Changing side chains on a minibinder for 2-hydroxychromene-2-carboxylate isomerase

Our target was 2-hydroxychromene-2-carboxylate isomerase from Alphaproteobacteria, possibly a single domain of it.

The target sequence: MPANLDFYFDFISPFGYLASLRVDDLAQKYGRDCRWHSMLLGISVLKVMGLPPLTQIPLKGEYLGVDLKRYLRRHKLTLARSREMGPSNPIAAGRAFHWIDARDPALAKSAAKAILNAYWQQGTDIGSVEAVVTIVEGAGADARALRAGFASGEADRLLRAAVDRSLALGVFGSPFFMIDGEPFFGLEKMELVEEWLASGGW

The starting binder: MKKILTFLVRVRRKGGEEALVFVVRRLDRGPSNLKAARATASIYVFLNFPDDESYEIEITEVEEDDESVEEVKKNPKSPIIYASY

Predicted structure:
Amino acid sequence: MPANLDFYFDFISPFGYLASLRVDDLAQKYGRDCRWHSMLLGISVLKVMGLPPLTQIPLKGEYLGVDLKRYLRRHKLTLARSREMGPSNPIAAGRAFHWIDARDPALAKSAAKAILNAYWQQGTDIGSVEAVVTIVEGAGADARALRAGFASGEADRLLRAAVDRSLALGVFGSPFFMIDGEPFFGLEKMELVEEWLASGGW
Amino acid sequence: MKKILTFLVRVRRKGGEEALVFVVRRLDRGPSNLKAARATASIYVFLNFPDDESYEIEITEVEEDDESVEEVKKNPKSPIIYASY
């Protein structure tokens, strides 16, 4: 049986969003199922306390901006968000994703795509439970059941478990890909992931 | 040219006592700074407080030599972290 392509992303990562537009087609092209995993970038900051993350290092952080613009230009894409708008709190989106994923992974993926599109292409603030519930209801999720999942603490427990699992596997950023036990970090690694899938590895 | 900004974060149980004071640092990027610091602080509270919704976060930009920042530096339970966004 072929192994999954495991895709890890943070909802508020622009590179994670850009990967999300291609990753399912990439996996399907080579006969693999793609599993999506919401993760939280802020956790990697905590694991490297005392060192600034790449986004906060002068020059290297600026390069990430250059790299993003180059990718958008090459792929003829635009984003509705700018750095002046600042990030939403991603926790509610993560809670919703994992609550849905525990019940219906295909619906969770559709919900994640809806949240990402609202955030990156419509400029919607996804920082509130109500915003997230409205978006995922439009994607087909049971809003009443999801609200109960928030109120009971189940959605929270599922996100925390998923975050712990991703850290145990060594996931430190967004996007992150796992295939055949091999980790790939970064949007630019998608071409290497494809070479791995096409060749069987090296 | 751009400076590192310092945000003092006070975490308090709703209707209760202050539970934690810590610092978020962020490279100055204009009007998004506070929102980015708040998002980072919210993730830290999520990780360290299992019932994170029972807590409130108060964030203020302060000078790096602020007395409260010096107290954070002396307290091993009070982190200094960098904004992840």

Every structure and outcome here was computed, and none was measured in an experiment.

Mutant 1. We began with A39V, in the binder's first helix, and the predicted verdict for binding was improvement. The alanine had only grazed the target's P87 and S88, whereas valine settled against P87 and N89. Its extra methyl groups probably filled space that alanine had left empty beside this target loop. Farther along the helix, the binder's F46 and L47 picked up contacts, although its K35 lost a salt bridge to the target's D125. A39V was carried forward, and this design became the parent sequence.

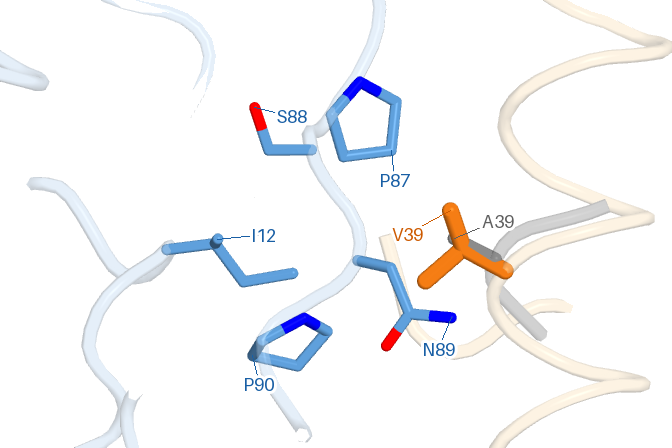
A39V beside the target's P87, S88 and N89, with the old side chain in gray, the new one in orange and target residues in blue. These views use one predicted model apiece and draw its polar contacts as dashes; some don't hold up in repeat predictions, and the text doesn't count them.

Mutant 2. Applied to the parent sequence, P50D was predicted to be binding-neutral. This proline, in the binder loop after the first helix, had lain at the edge of the target's R160. You might expect aspartate to form a salt bridge with that arginine, but the hydrogen bond it made came from its backbone. The new charge apparently found no use, and proline stayed.

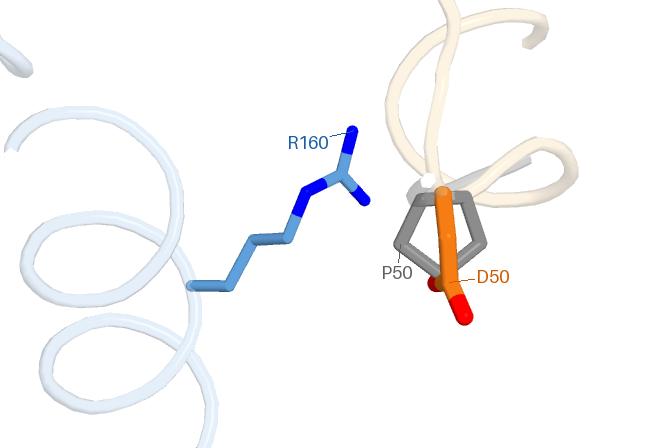
P50D with the target's R160.

Mutant 3. The F46I variant, altered in the binder's first helix, was one to drop, as it was predicted to bind the target worse. The phenylalanine had rested against the target's I91, D156, L159 and R160. Isoleucine kept the contact with I91 and a backbone hydrogen bond to R160, but let the rest go. Both side chains are hydrophobic, so the likely difference was reach: a broad ring can cover a patch between helices that a shorter, branched chain cannot.

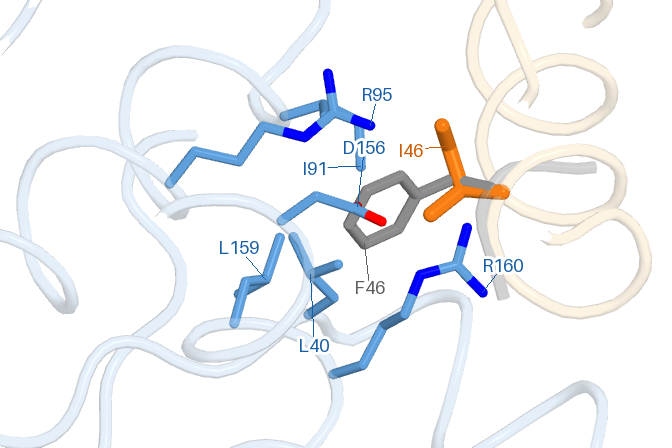
F46I among the target's L40, I91, R95, D156, L159 and R160.

Mutant 4. The binder bearing R26T was expected to engage the target about as tightly as the parent sequence did. On the binder's second strand, arginine had made only glancing contact with the target's Q56, and threonine offered that glutamine a hydrogen bond. Such a bond may do little more than replace one with water, which could explain the lack of gain. We kept arginine.

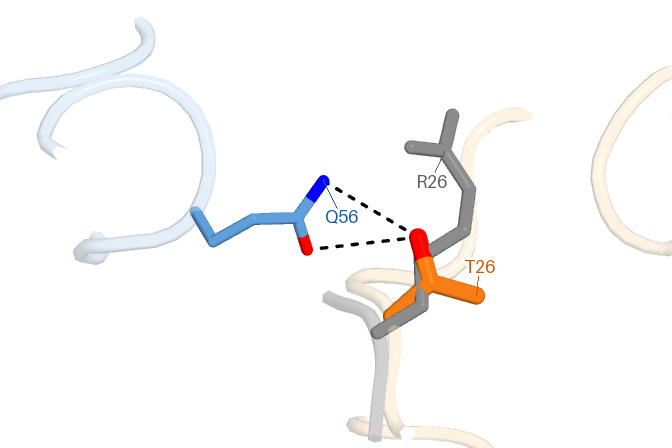
R26T next to the target's Q56.

Mutant 5. Swapping in S84N, in the binder's C-terminal loop, left it an equally good binder by prediction. Serine had just brushed the target's L41, G42 and T55. The longer asparagine leaned against L41 and P53 and hydrogen-bonded to T55, while the binder's neighboring A83 gained a backbone hydrogen bond to the target's Q56. Notice that a busier interface need not be a better one. The contacts did not explain the tie, and the swap was set aside.

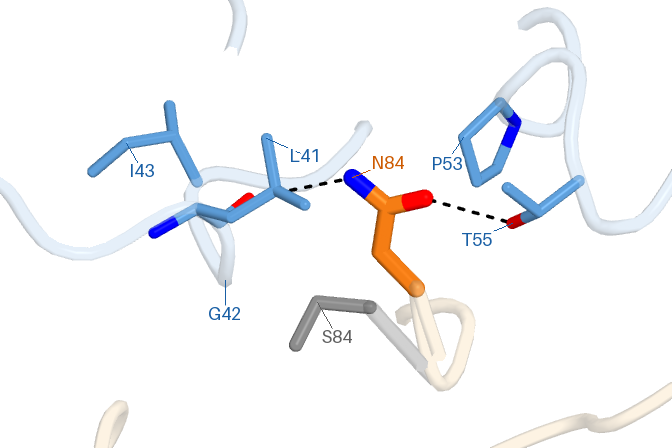
S84N with the target's L41, G42, P53 and T55.

Mutant 6. When I81F was introduced on the binder's fourth strand, the computed verdict was essentially no change. Isoleucine had touched the target's L46, and phenylalanine touched the target's I43 instead. Next door, the binder's Y82 lost contact with the target's P53. This looked like an exchange of one hydrophobic partner for another, and the parent sequence stood.

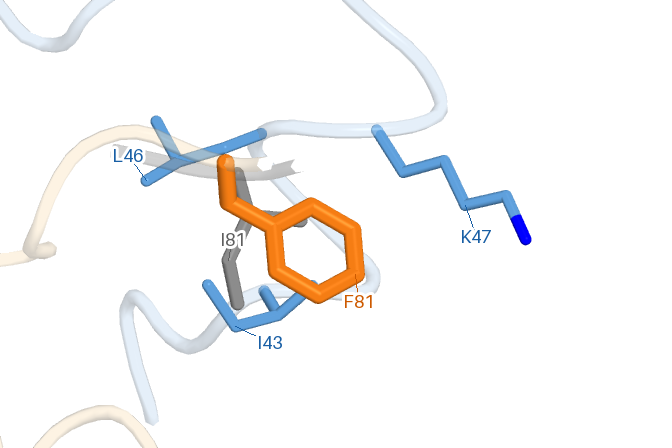
I81F near the target's I43, L46 and K47.

Mutant 7. On that same parent sequence, S32A came out neutral for predicted binding. Near the start of the binder's first helix, serine had hydrogen-bonded to the backbone of the target's R83 and sat against E84. Alanine has no hydroxyl, and it merely skimmed the target from R83 to G86. That hydrogen bond therefore seemed dispensable, but removing it earned nothing, so serine remained.

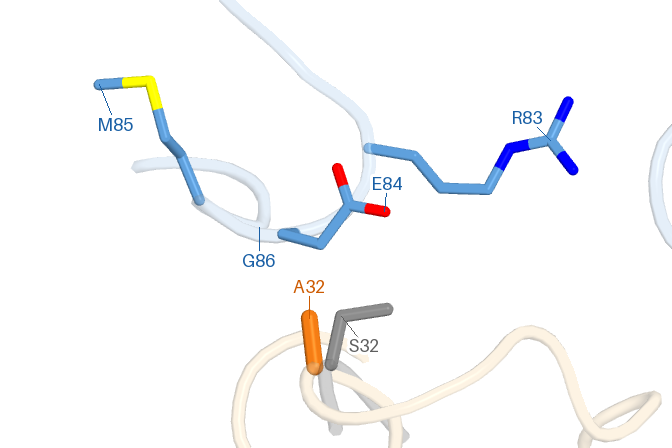
S32A alongside the target's R83, E84, M85 and G86.

Mutant 8. The I43T variant, also in the binder's first helix, was a drop, with weaker predicted binding. The binder's isoleucine had nestled among the target's L40, P90 and I91. Threonine held on to L40 and met the target's own I43, but lost P90 and I91. New backbone hydrogen bonds from the binder's A83 and S84 did not make up the deficit. Plausibly, the smaller side chain could no longer span the site.

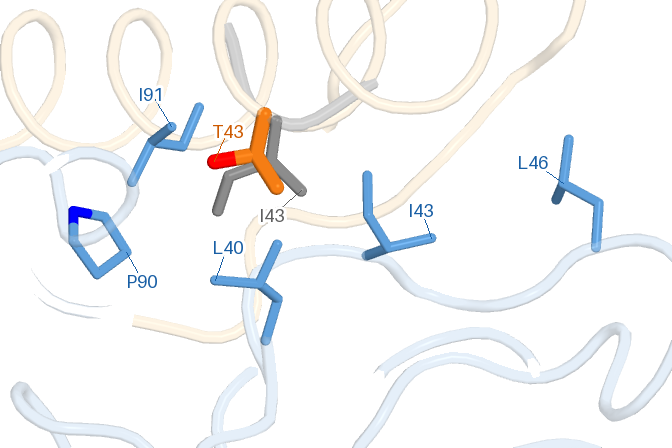
I43T among the target's L40, I43, L46, P90 and I91.

Mutant 9. The binder bearing I43H, at the same position, was predicted to engage the target more tightly than the parent sequence did. Histidine gave up the target's L40, but preserved P90 and I91 and added the target's G42 and I43. Both threonine and histidine are more polar than isoleucine, so size and shape seem a better explanation than polarity: the ring could reach both sides of the site.

Other changes may have helped as well. The binder's S42 gained a hydrogen bond to the target's N89, and its R29 gained a salt bridge to the target's E62, though its F46 and L47 shed some contacts. I43H joined A39V in the new parent sequence.

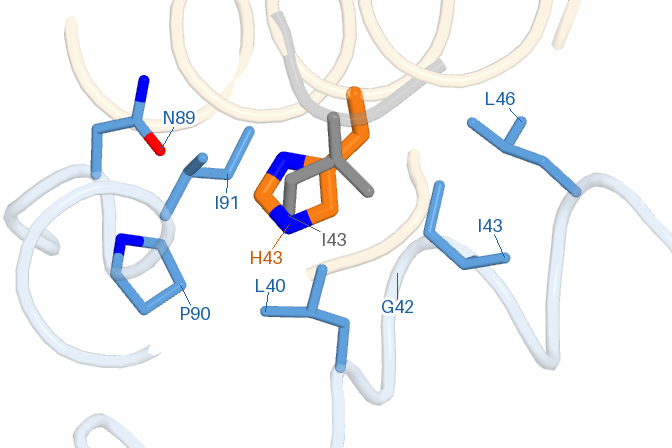
I43H with the target's G42, I43, P90 and I91.

Mutant 10. Swapping in Y85F at the binder's C-terminus left predicted binding about as good as before. Tyrosine had lain against the target's D10, I12, L41 and G42, with hydrogen bonds to D10 and the backbone of G42. Phenylalanine, lacking the hydroxyl, retained only its contacts with I12 and G42. The ring may have supplied most of what mattered here. With nothing gained, tyrosine stayed.

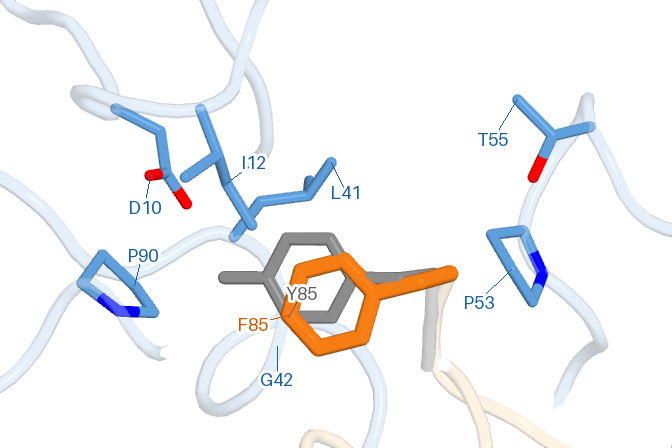
Y85F beside the target's D10, I12, L41 and G42.

Mutant 11. With D52S introduced in the loop after the binder's first helix, the predicted verdict was no change. Aspartate had formed salt bridges with the target's R95 and R160, but had also sat close to the target's negatively charged D156. Serine simply hydrogen-bonded to R95. Losing attraction and repulsion together may have roughly canceled out, and we did not take the swap forward.

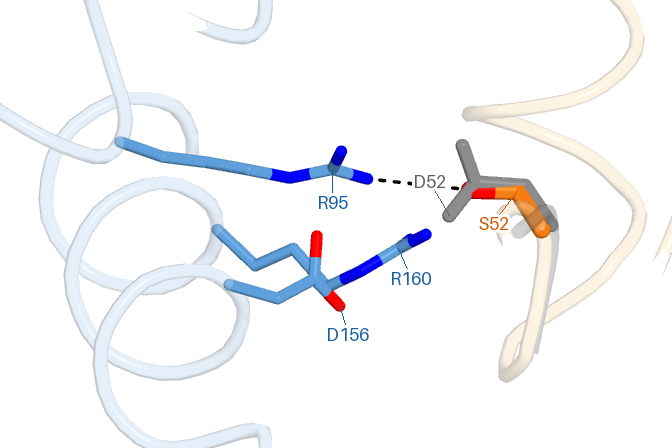
D52S near the target's R95, D156 and R160.

Mutant 12. Applied to the parent sequence, L47I was computed to be binding-neutral. Leucine, late in the binder's first helix, had pressed against the target's I43, L46 and K47. Isoleucine lost K47 but maintained both hydrophobic partners. An aliphatic side chain of the same size apparently served just as well, and leucine was retained.

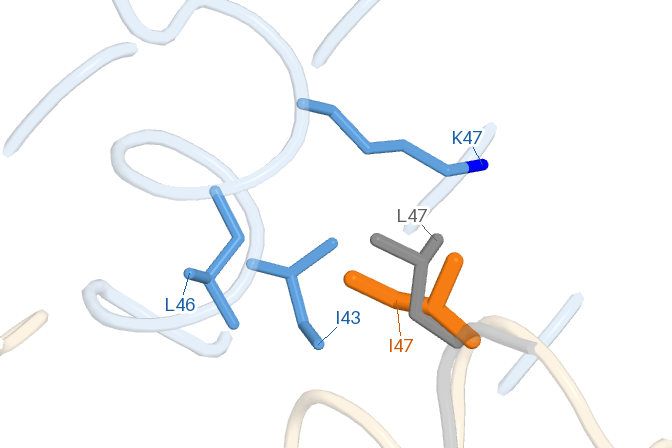
L47I against the target's I43, L46 and K47.

Mutant 13. The P50E variant brought no predicted gain and no predicted loss. In this parent sequence, the binder's loop proline had a backbone hydrogen bond to the target's R160. Glutamate only hovered near the target's D156 and R160, without forming a salt bridge. As with aspartate earlier, a nearby arginine was evidently not enough to make an acidic side chain useful, so proline stayed again.

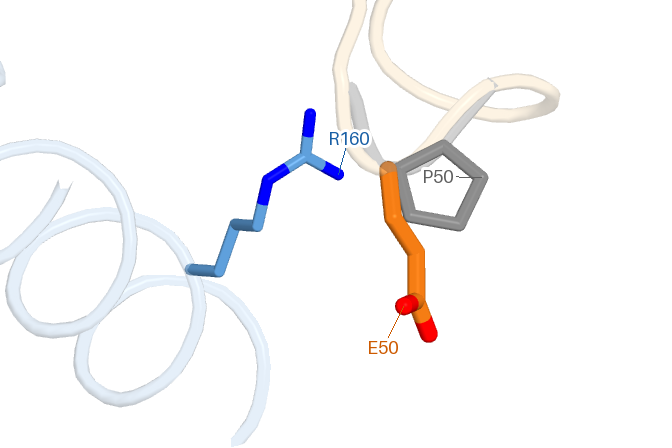
P50E with the target's R160.

Mutant 14. The binder bearing Y44F, in its first helix, was expected to hold the target about as tightly as the parent sequence did. Tyrosine and phenylalanine alike made only marginal contact with the target's L46. The hydroxyl had no partner on the target, which probably explains why removing it mattered so little. The swap was not kept.

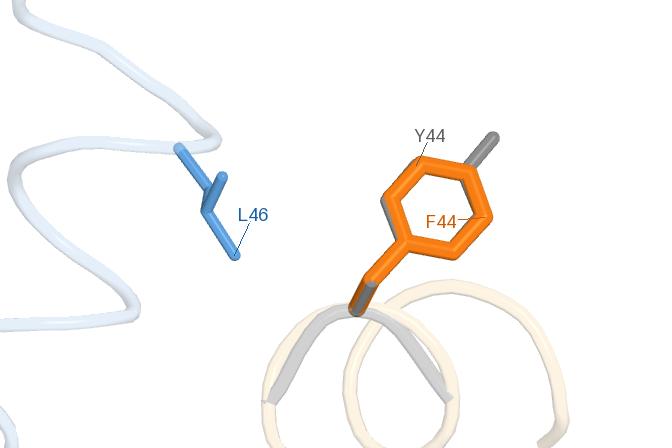
Y44F next to the target's L46.

Mutant 15. Swapping in L47F, again in the first helix, left us with a weaker predicted binder. Phenylalanine still met the target's I43 and K47, but lost the contact with L46 that both leucine and isoleucine had made. Elsewhere, the salt bridge from the binder's R29 to the target's E62 disappeared, while the one from its K35 to the target's D125 returned. The bulkier, rigid ring may have fitted poorly against this target helix and shifted the binder. Leucine remained.

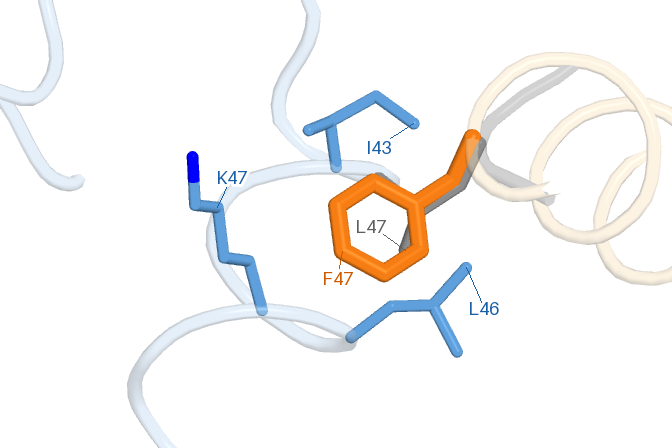
L47F against the target's I43, L46 and K47.

That left A39V+I43H as the best design overall, predicted to bind better than the starting binder and with a confidently modelled interface.

The final sequence: MKKILTFLVRVRRKGGEEALVFVVRRLDRGPSNLKAARVTASHYVFLNFPDDESYEIEITEVEEDDESVEEVKKNPKSPIIYASY

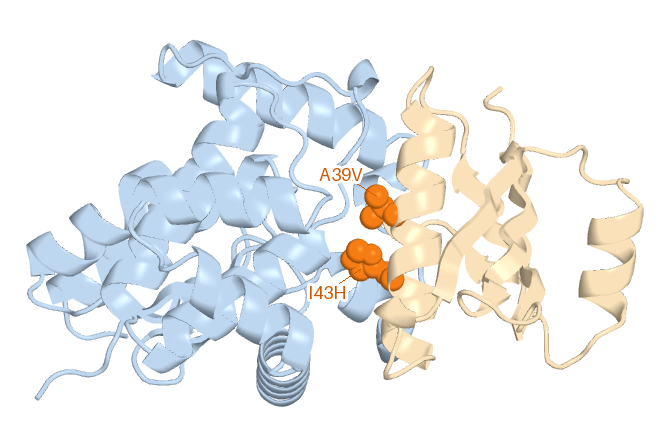
The whole final complex, with the target in pale blue, the binder in pale orange and the side chains that differ from the start as orange spheres.

So what did this target want from a binder? The predictions favored a well-fitted face on the binder's first helix, at positions 39, 43, 46 and 47. At 39, they preferred valine to alanine against the target's P87 and N89. At 43, they preferred histidine, reaching from the target's G42 and I43 across to P90 and I91. At 46, they favored phenylalanine's broad ring against the target's I91, L159 and R160. At 47, they accepted either leucine or isoleucine against the target's I43 and L46.

Around that core, the binder's L27 and R29 held the target near T55, Q56 and E62, and its D52 and E53 paired with the target's R95. Of those, only D52 was varied, and serine did about as well. Swaps at binder positions 26, 32, 44, 50, 81, 84 and 85 likewise made little predicted difference, even when they added or removed hydrogen bonds. What the predictions advised against was shrinking the binder's side chain to threonine at 43 or isoleucine at 46, or enlarging it to phenylalanine at 47.